Client: The residue that catches my eye on this target is an arginine on a strand, with a glutamate and an aspartate close by and greasy side chains around them. What would a binder need there? The target is a pyridoxamine 5'-phosphate oxidase family protein from Actinomycetes, and the binder is an 80-residue minibinder.
Target sequence: MTGARLTELGRDEALKLLGSVELGRIVFTEHALPAIRPVNHIVDDEDVIIRSHTGAALTSSVDTVVAYEADDIDPRTHTGWSVIITGIARKVTDEAAIARYERALQPWVDRSMDQVLRIHAEFVTGFTLTGGPRG
Starting binder: DESAFEEFLEAVERYLESGDLSEEEMLRAAEEVFGPYFEDLIREAGGDPERIRQFREIFRAAMQLQFRRLQLAFDDYEDQ

Computed backbone of the complex, before any changes:
């Protein structure tokens, strides 16, 4: 862990980087304890959009405060970024929005999905990593 | 409040570089730096105290996740 430097990301840049990857981790409360699940996402404006499976633990996250983390860090160069957004997860109920999001979210498994969730980025934190003296 | 974020990021750098500061101390410091911002932000958006508490708890868990992912990326450096 030598030579790494962290520089704060602004909101717009953090959201752009978040949208540049398709896999992240949702942090939510399950049975009064933090739970973490990897999921696929897209970013629409200032919202993180995810799909969840029927009956999955993510159903308990609807209408609760959640966080969403994504990163892309190269362990050999110590360069990259990490972003957390924090907001409330809501079920998307508008049929046109659901259809649009389902087309944009490519499932890792070609199976039906139960619901589409939206997390508005109420609070955004993030940083970039540079490789220190050699970077 | 840019200077508070910069000081926090410098503390994260020291933690990643040396491990001298415990993860629990780092998380407590993060809550002190970010806590007032959550309260102001959510209050301005009409949030109640329970929502503020939820933000603090979830953000703390997310920071812990973020620190662990950073540690893993840097600890893999011993694969030579």
């Amino acid at each position: 862990m030598t030579g790494a430097r962290l520089t704060e990301l602004g909101r717009d840049e953090a959201l752009k980087l978040l949208g540049s990857v398709e896999l992240g981790r949702i942090v939510f409360t399950e049975h009064a304890l933090p739970a973490i699940r990897p999921v696929n996402h897209i970013v629409d404006d200032e919202d993180v959009i995810i799909r969840s499976h029927t009956g999955a633990a993510l159903t308990s996250s609807v209408d609760t405060v959640v966080a969403y983390e994504a990163d892309d860090i190269d362990p050999r160069t110590h360069t990259g970024w990490s972003v957390i957004i924090t907001g409330i997860a809501r079920k998307v109920t508008d049929e046109a929005a659901i259809a649009r999001y389902e087309r944009a979210l490519q499932p890792w498994v070609d199976r039906s999905m139960d619901q589409v969730l939206r997390i508005h980025a109420e609070f955004v934190t993030g940083f970039t990593l540079t490789g220190g003296p050699r970077g | 409040d840019e200077s508070a974020f910069e000081e926090f990021l410098e503390a994260v750098e020291r933690y990643l570089e040396s491990g001298d500061l415990s993860e629990e101390e780092m998380l407590r410091a993060a809550e002190e730096v970010f806590g007032p911002y959550f309260e102001d932000l959510i209050r301005e958006a009409g949030g109640d105290p329970e929502r503020i508490r939820q933000f603090r708890e979830i953000f703390r868990a997310a920071m812990q996740l973020q620190f662990r992912r950073l540690q893993l990326a840097f600890d893999d450096y011993e694969d030579q």

Consultant: The arginine is Arg25, and its acidic neighbors are Glu69 and Asp71. Much of the remaining site is nonpolar, including Leu6, Ile84, Phe123 and Phe127. The binder covers it with three helices. Every structure and every binding outcome we discuss comes from computation, not from an experiment, so read them all as predictions.

Client: Round one is Val12→Ile, on the binder's first helix, where Val12 rests against target Leu6. Is the edited binder predicted to be worse than the starting design, our best design so far?

Consultant: No, it is predicted to bind about the same, so the starting design stays. Ile12 meets Leu6 and nothing new. One nonpolar side chain replaces another of similar character, which probably explains the small effect.

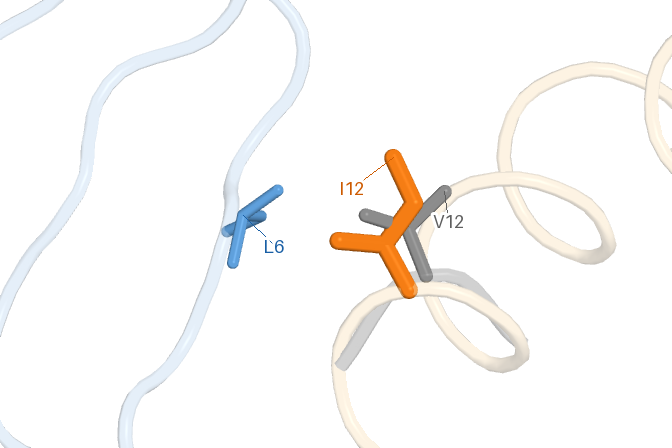
Close-up of Val12→Ile with target Leu6; the old side chain is gray, the new one orange and the target blue. Throughout, dashed lines are the polar contacts of just the one model drawn; the text goes by what most predictions agree on, which may be fewer bonds.

Client: Next is Ala62→Phe, on the third helix. Ala62 is a small residue touching target Ile84. Does the variant retain less predicted affinity than the best design so far?

Consultant: Yes, far less, and the edit is dropped. The whole modelled pose shifts. Phe62 lands against Arg25, Val27, Ile36 and Glu69, while binder Phe38 loses target Phe123. The likely reason is size: a large ring seems not to fit where alanine sat.

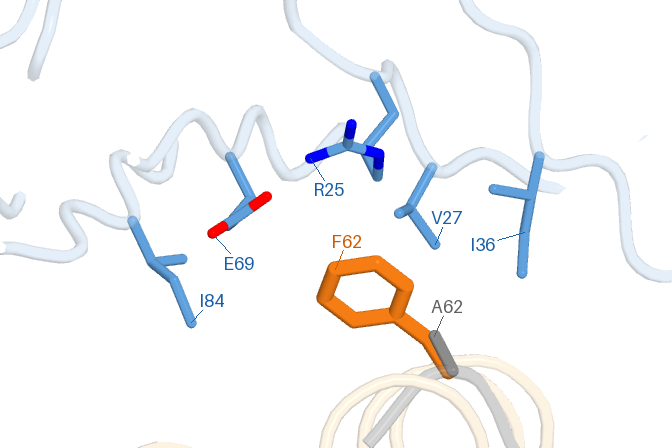
Close-up of Ala62→Phe, with the old binder laid onto the new pose and target Arg25, Val27, Ile36, Glu69 and Ile84 drawn.

Client: Round three is Leu9→Val, on the first helix. Leu9 touches target Leu6, Thr7, Glu8 and Phe127. Should I expect this to leave predicted binding intact, or change it?

Consultant: Change it, for the worse, so Leu9 stays. Val9 keeps only Leu6, and elsewhere Arg69 loses its salt bridge with target Glu69. The shorter side chain probably covers too little of the greasy surface.

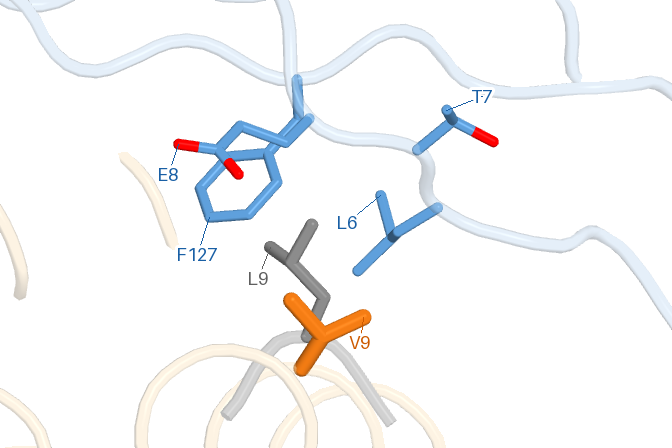
Close-up of Leu9→Val with target Leu6, Thr7, Glu8 and Phe127.

Client: Now Arg69→Leu, on the third helix. Arg69 forms salt bridges with target Glu69 and Asp71, though it also sits near the like-charged Arg25. In which direction does the edit shift predicted affinity?

Consultant: Downward, and by a lot; the best design so far is unchanged. Leu69 makes only faint contact with Glu69, Asp71, Ile73 and Ser82. Leucine has no charge to offer two acidic residues, which likely accounts for much of the loss.

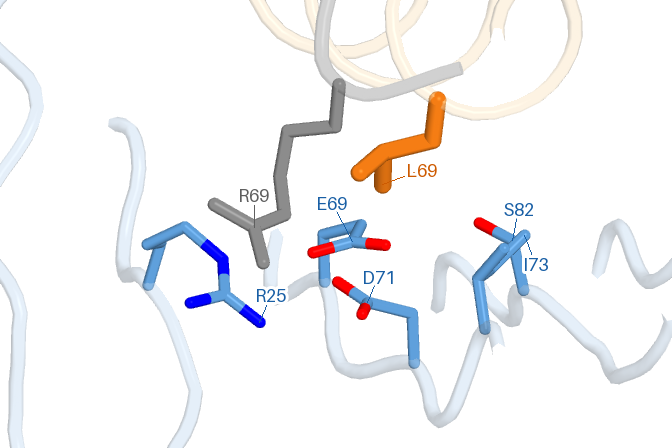
Close-up of Arg69→Leu with target Arg25, Glu69, Asp71, Ile73 and Ser82.

Client: Round five is Glu17→Tyr, near the end of the first helix. Glu17 only grazes target Met1 and Gly3. Is the Tyr17 binder predicted to be a worse one?

Consultant: No, it comes out about the same, and Glu17 stays. Tyr17 does touch Met1, Thr2, Gly3 and Ala4, and its side chain hydrogen-bonds to the backbone of Ala4. Yet binder Leu65 loses Glu69 and binder Tyr77 loses His78, which may offset the gain.

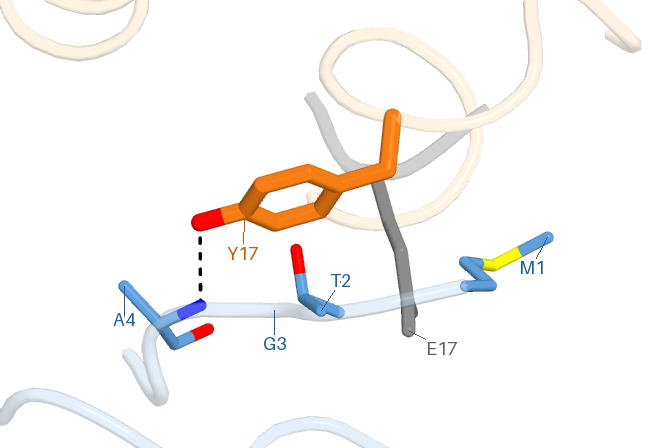
Close-up of Glu17→Tyr with target Met1, Thr2, Gly3 and Ala4.

Client: Back to position 12, with Val12→Phe. Val12 still touches only target Leu6. Does the Phe12 variant hold less predicted affinity than the best design so far?

Consultant: No, it is predicted to hold more, so Phe12 is carried forward in a new best design. Phe12 touches both Leu6 and Phe127. Its larger nonpolar surface probably helps, where isoleucine added no contact. In this model, Glu17 also hydrogen-bonds to the backbone of Ala4.

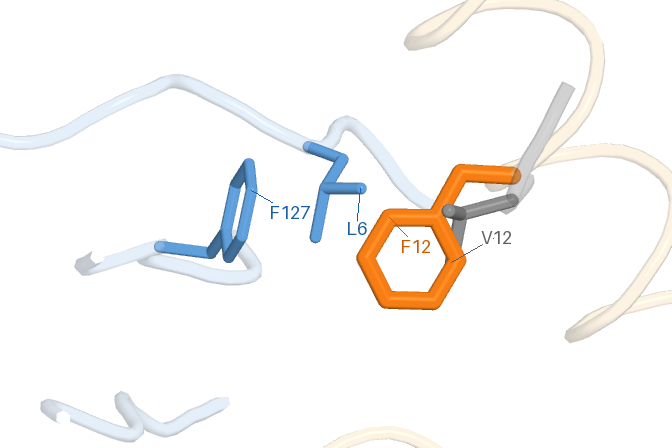
Close-up of Val12→Phe with target Leu6 and Phe127.

Client: Round seven combines Glu17→Phe, Phe34→Tyr and Gln66→Met. Glu17 has that Ala4 hydrogen bond. Phe34, on the second helix, touches target Phe123 and Thr125. Gln66, on the third, hydrogen-bonds to Ser82 and to the backbones of Ser82 and Thr125, and also touches Ile84 and Phe127. Do these edits leave predicted binding intact, or change it?

Consultant: Change it, for the better; all three are carried forward. Phe17 meets Ala4, Arg5 and Leu129, and Tyr34 keeps both its contacts. Met66 gives up the hydrogen bonds but touches Ser82, Val83, Ile84 and Phe127. Added nonpolar contact may outweigh the lost polar ones, though the credit cannot be divided among the three.

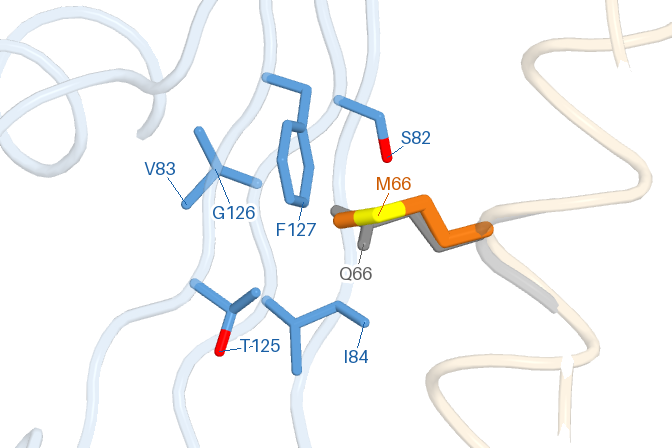
Close-up of Gln66→Met with target Ser82, Val83, Ile84, Thr125, Gly126 and Phe127.

Client: Another trio: Phe5→Trp, Phe12→Lys and Leu65→Phe. Phe5 touches target Glu8 and Phe127, Phe12 touches Leu6 and Phe127, and Leu65, on the third helix, touches Arg25, Ile36 and Glu69. Which way does predicted affinity move?

Consultant: Sharply downward, so none is kept. The model cannot settle on a reliable placement, which leaves no new contacts to read. A charged lysine facing Leu6 and Phe127 is a plausible culprit, but the trio does not isolate it.

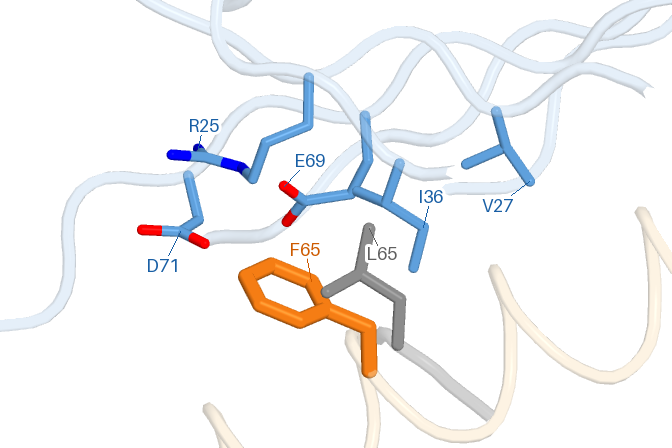
Close-up of Leu65→Phe with target Arg25, Val27, Ile36, Glu69 and Asp71.

Client: Round nine returns to position 62 with Ala62→His. The alanine still touches target Ile84. Is this binder predicted to be worse than the best design so far?

Consultant: Yes, far worse, and Ala62 stays. Again the predicted pose is too uncertain to give contacts. Histidine is both bulkier and more polar than alanine; since phenylalanine also fails here, size is the likelier common problem.

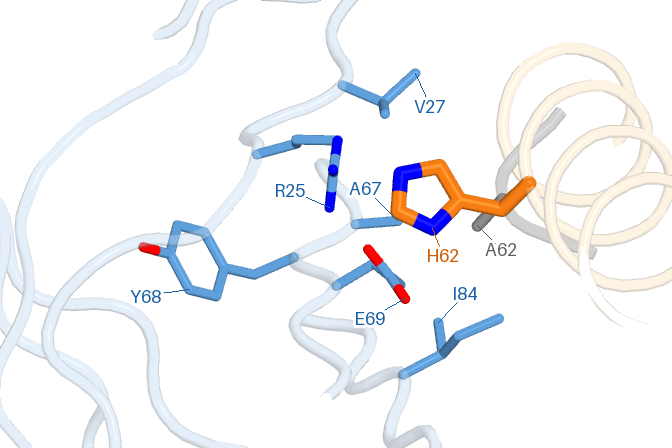
Close-up of Ala62→His with target Arg25, Val27, Ala67, Tyr68, Glu69 and Ile84.

Client: Next come Phe5→Lys, Leu9→Ile and Ile58→Met. Phe5 touches target Glu8 and Phe127, Leu9 now touches only Phe127, and Ile58, on the third helix, touches Val27, Phe28, Val65, Val66 and Ala67. Does this variant retain less predicted affinity?

Consultant: No, it retains about the same, so the best design so far stands. Lys5 forms a salt bridge with Glu8, Ile9 keeps Phe127, and Met58 loses only Val65. The new charge pair may make up for the lost aromatic contact at position 5.

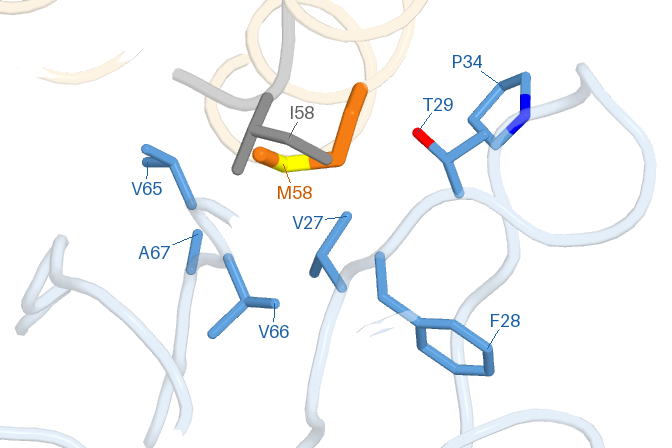
Close-up of Ile58→Met with target Val27, Phe28, Thr29, Pro34, Val65, Val66 and Ala67.

Client: Round eleven is Leu41→Ile, Ile58→Met and Leu65→Val. Leu41, on the second helix, only brushes target Glu122 and Phe123. Ile58 and Leu65 have the contacts already described. Intact, or changed?

Consultant: Changed, for the worse in the prediction, and all three are dropped. Ile41 touches Phe123, and Met58 trades Ala67 for Pro34. Val65 keeps Ile36 but loses Arg25 and Glu69. That shorter side chain is a reasonable suspect, though not a proven one.

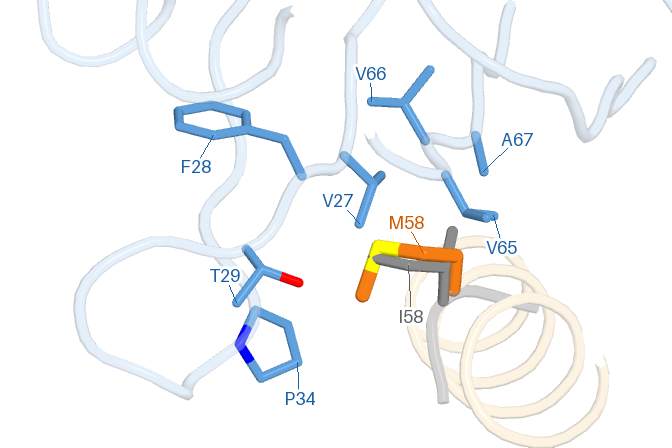
Close-up of Ile58→Met, in the round with Leu41→Ile and Leu65→Val, with target Val27, Phe28, Thr29, Pro34, Val65, Val66 and Ala67.

Client: Now Phe5→Tyr, Met66→Leu and Leu70→Arg. Phe5 touches target Glu8 and Phe127, Met66 touches Ser82, Val83, Ile84 and Phe127, and Leu70, on the third helix, touches Ser82 and Leu129. In which direction does predicted affinity go?

Consultant: Downward, by a large margin; nothing is carried forward. Tyr5 touches Glu8 and Thr125 and hydrogen-bonds to the backbone of Gly126. Leu66 and Arg70, however, are left with only weak contacts. A charge replacing a nonpolar residue at 70 may be costly, but the edits came together.

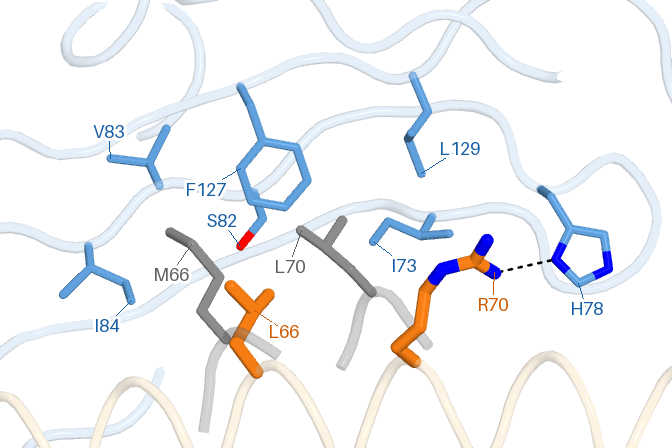
Close-up of Leu70→Arg and Met66→Leu with target Ile73, His78, Ser82, Val83, Ile84, Phe127 and Leu129.

Client: Round thirteen is Leu70→Met alone, starting from the same contacts with target Ser82 and Leu129. Is it predicted to bind worse than the best design so far?

Consultant: No, about the same, so Leu70 remains. Met70 keeps Ser82, loses Leu129, and picks up Ile73 and Phe127. Both side chains are nonpolar and similar in size, which fits the even result.

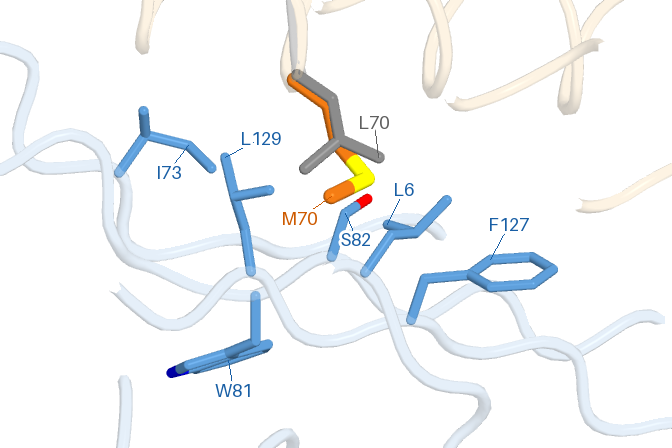
Close-up of Leu70→Met with target Leu6, Ile73, Trp81, Ser82, Phe127 and Leu129.

Client: Then Phe74→Met, near the end of the third helix, where Phe74 touches target His78 and Leu129. Does the variant hold less predicted affinity?

Consultant: No, it holds about the same, and Phe74 stays. Met74 keeps His78 and exchanges Leu129 for Met1. One sizeable nonpolar side chain seems able to stand in for another here.

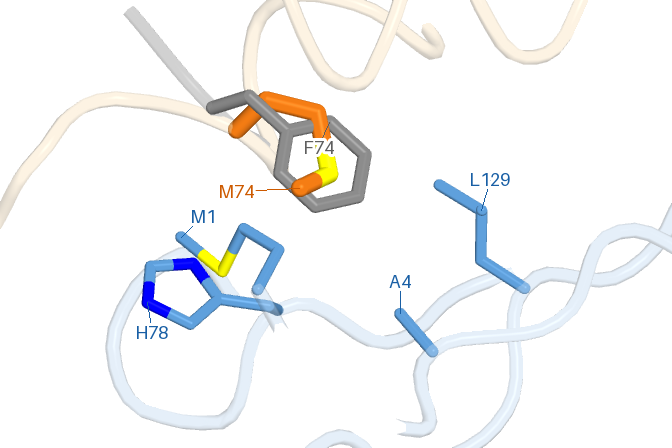
Close-up of Phe74→Met with target Met1, Ala4, His78 and Leu129.

Client: Next door is Ala73→Thr. Ala73 touches target His78, and its backbone hydrogen-bonds to that residue. Should I expect predicted binding to stay intact, or change?

Consultant: Change, for the worse, so Ala73 stays. The backbone hydrogen bond survives, and Thr73 touches target Ile73. Nearby, Phe17 swaps Leu129 for Met1, and Leu70 swaps Ser82 for Ile73. These contacts do not clearly explain the drop.

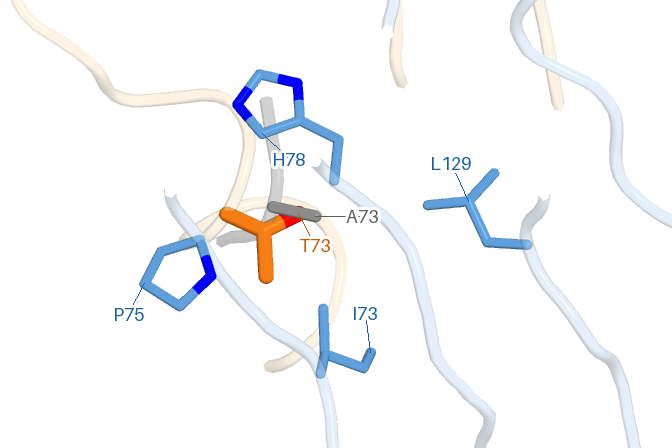
Close-up of Ala73→Thr with target Ile73, Pro75, His78 and Leu129.

Client: Round sixteen is Phe55→Trp, Met66→Tyr and Phe74→Val. Phe55, on the third helix, touches target Val65, Thr86, Gly87 and Glu122. Met66 and Phe74 have their earlier contacts. Which way does predicted affinity shift?

Consultant: Far downward, and the best design so far is unchanged. The model offers no dependable pose, so there are no contacts to compare. Two side chains grow and one shrinks, which may upset the fit, but no single edit can be blamed.

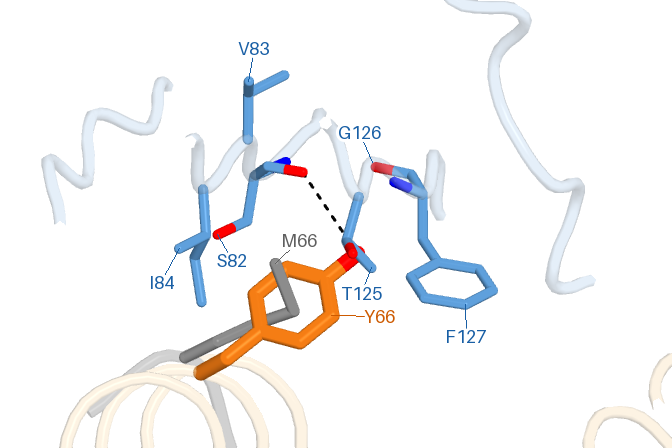
Close-up of Met66→Tyr with target Ser82, Val83, Ile84, Thr125, Gly126 and Phe127.

Client: Round seventeen is Leu9→Trp, Arg69→Met and Leu70→Asn. Leu9 touches target Phe127, Arg69 has a salt bridge with Asp71, and Leu70 touches Ser82 and Leu129. Is this a worse binder by prediction?

Consultant: Yes, much worse, and none is kept. Once more the placement is too unsure to yield contacts. Losing the arginine's charge probably matters, given how poorly leucine does there alone, but the other two edits may contribute.

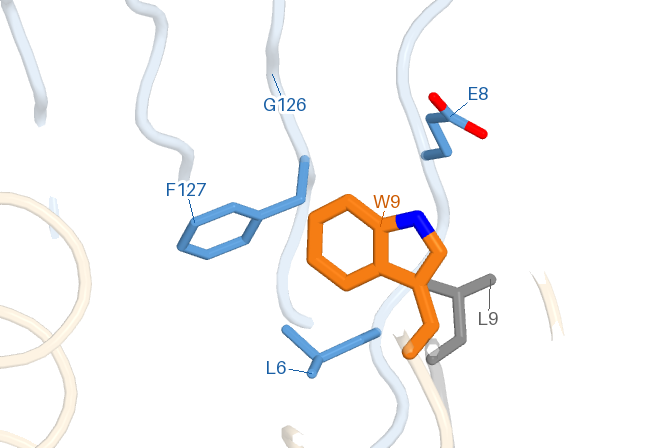
Close-up of Leu9→Trp with target Leu6, Glu8, Gly126 and Phe127.

Client: So which design finishes as the best?

Consultant: The one from round seven, carrying Phe12, Phe17, Tyr34 and Met66. It is predicted to bind far better than the starting design, with a confidently modelled interface.
Final binder: DESAFEEFLEAFERYLFSGDLSEEEMLRAAEEVYGPYFEDLIREAGGDPERIRQFREIFRAAMQLMFRRLQLAFDDYEDQ

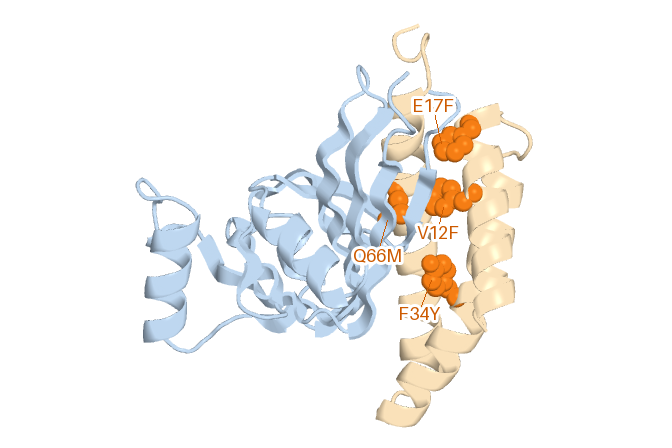
The whole final complex, with the target pale blue, the binder pale orange and the side chains that differ from the start shown as orange spheres.

Client: What does this target want from a binder, then?

Consultant: On the first helix, the predictions favor nonpolar side chains facing Leu6 and Phe127. Phenylalanine at 12 has the clearest support, since it improves on valine alone while isoleucine does not. Leucine suits 9: valine is worse there, though isoleucine is tolerated within a trio. Position 5 is more open, as lysine opposite Glu8 appears in a trio that breaks even. Phenylalanine at 17 belongs to the winning trio, so its own share is unknown.

On the second helix, an aromatic residue at 34 meets Phe123, and tyrosine serves at least as part of that same trio.

The third helix carries the strictest demands. Keep 62 small, because both larger replacements do badly. Keep arginine at 69 for the acidic pair beside Arg25. Alanine is preferred over threonine at 73, for reasons that remain unclear. Nonpolar residues suit 70 and 74, where methionine matches the originals. Methionine at 66 and leucine at 65 look sensible, but their evidence comes only from combined edits. Above all, avoid bulk at 62 and the loss of positive charge at 69.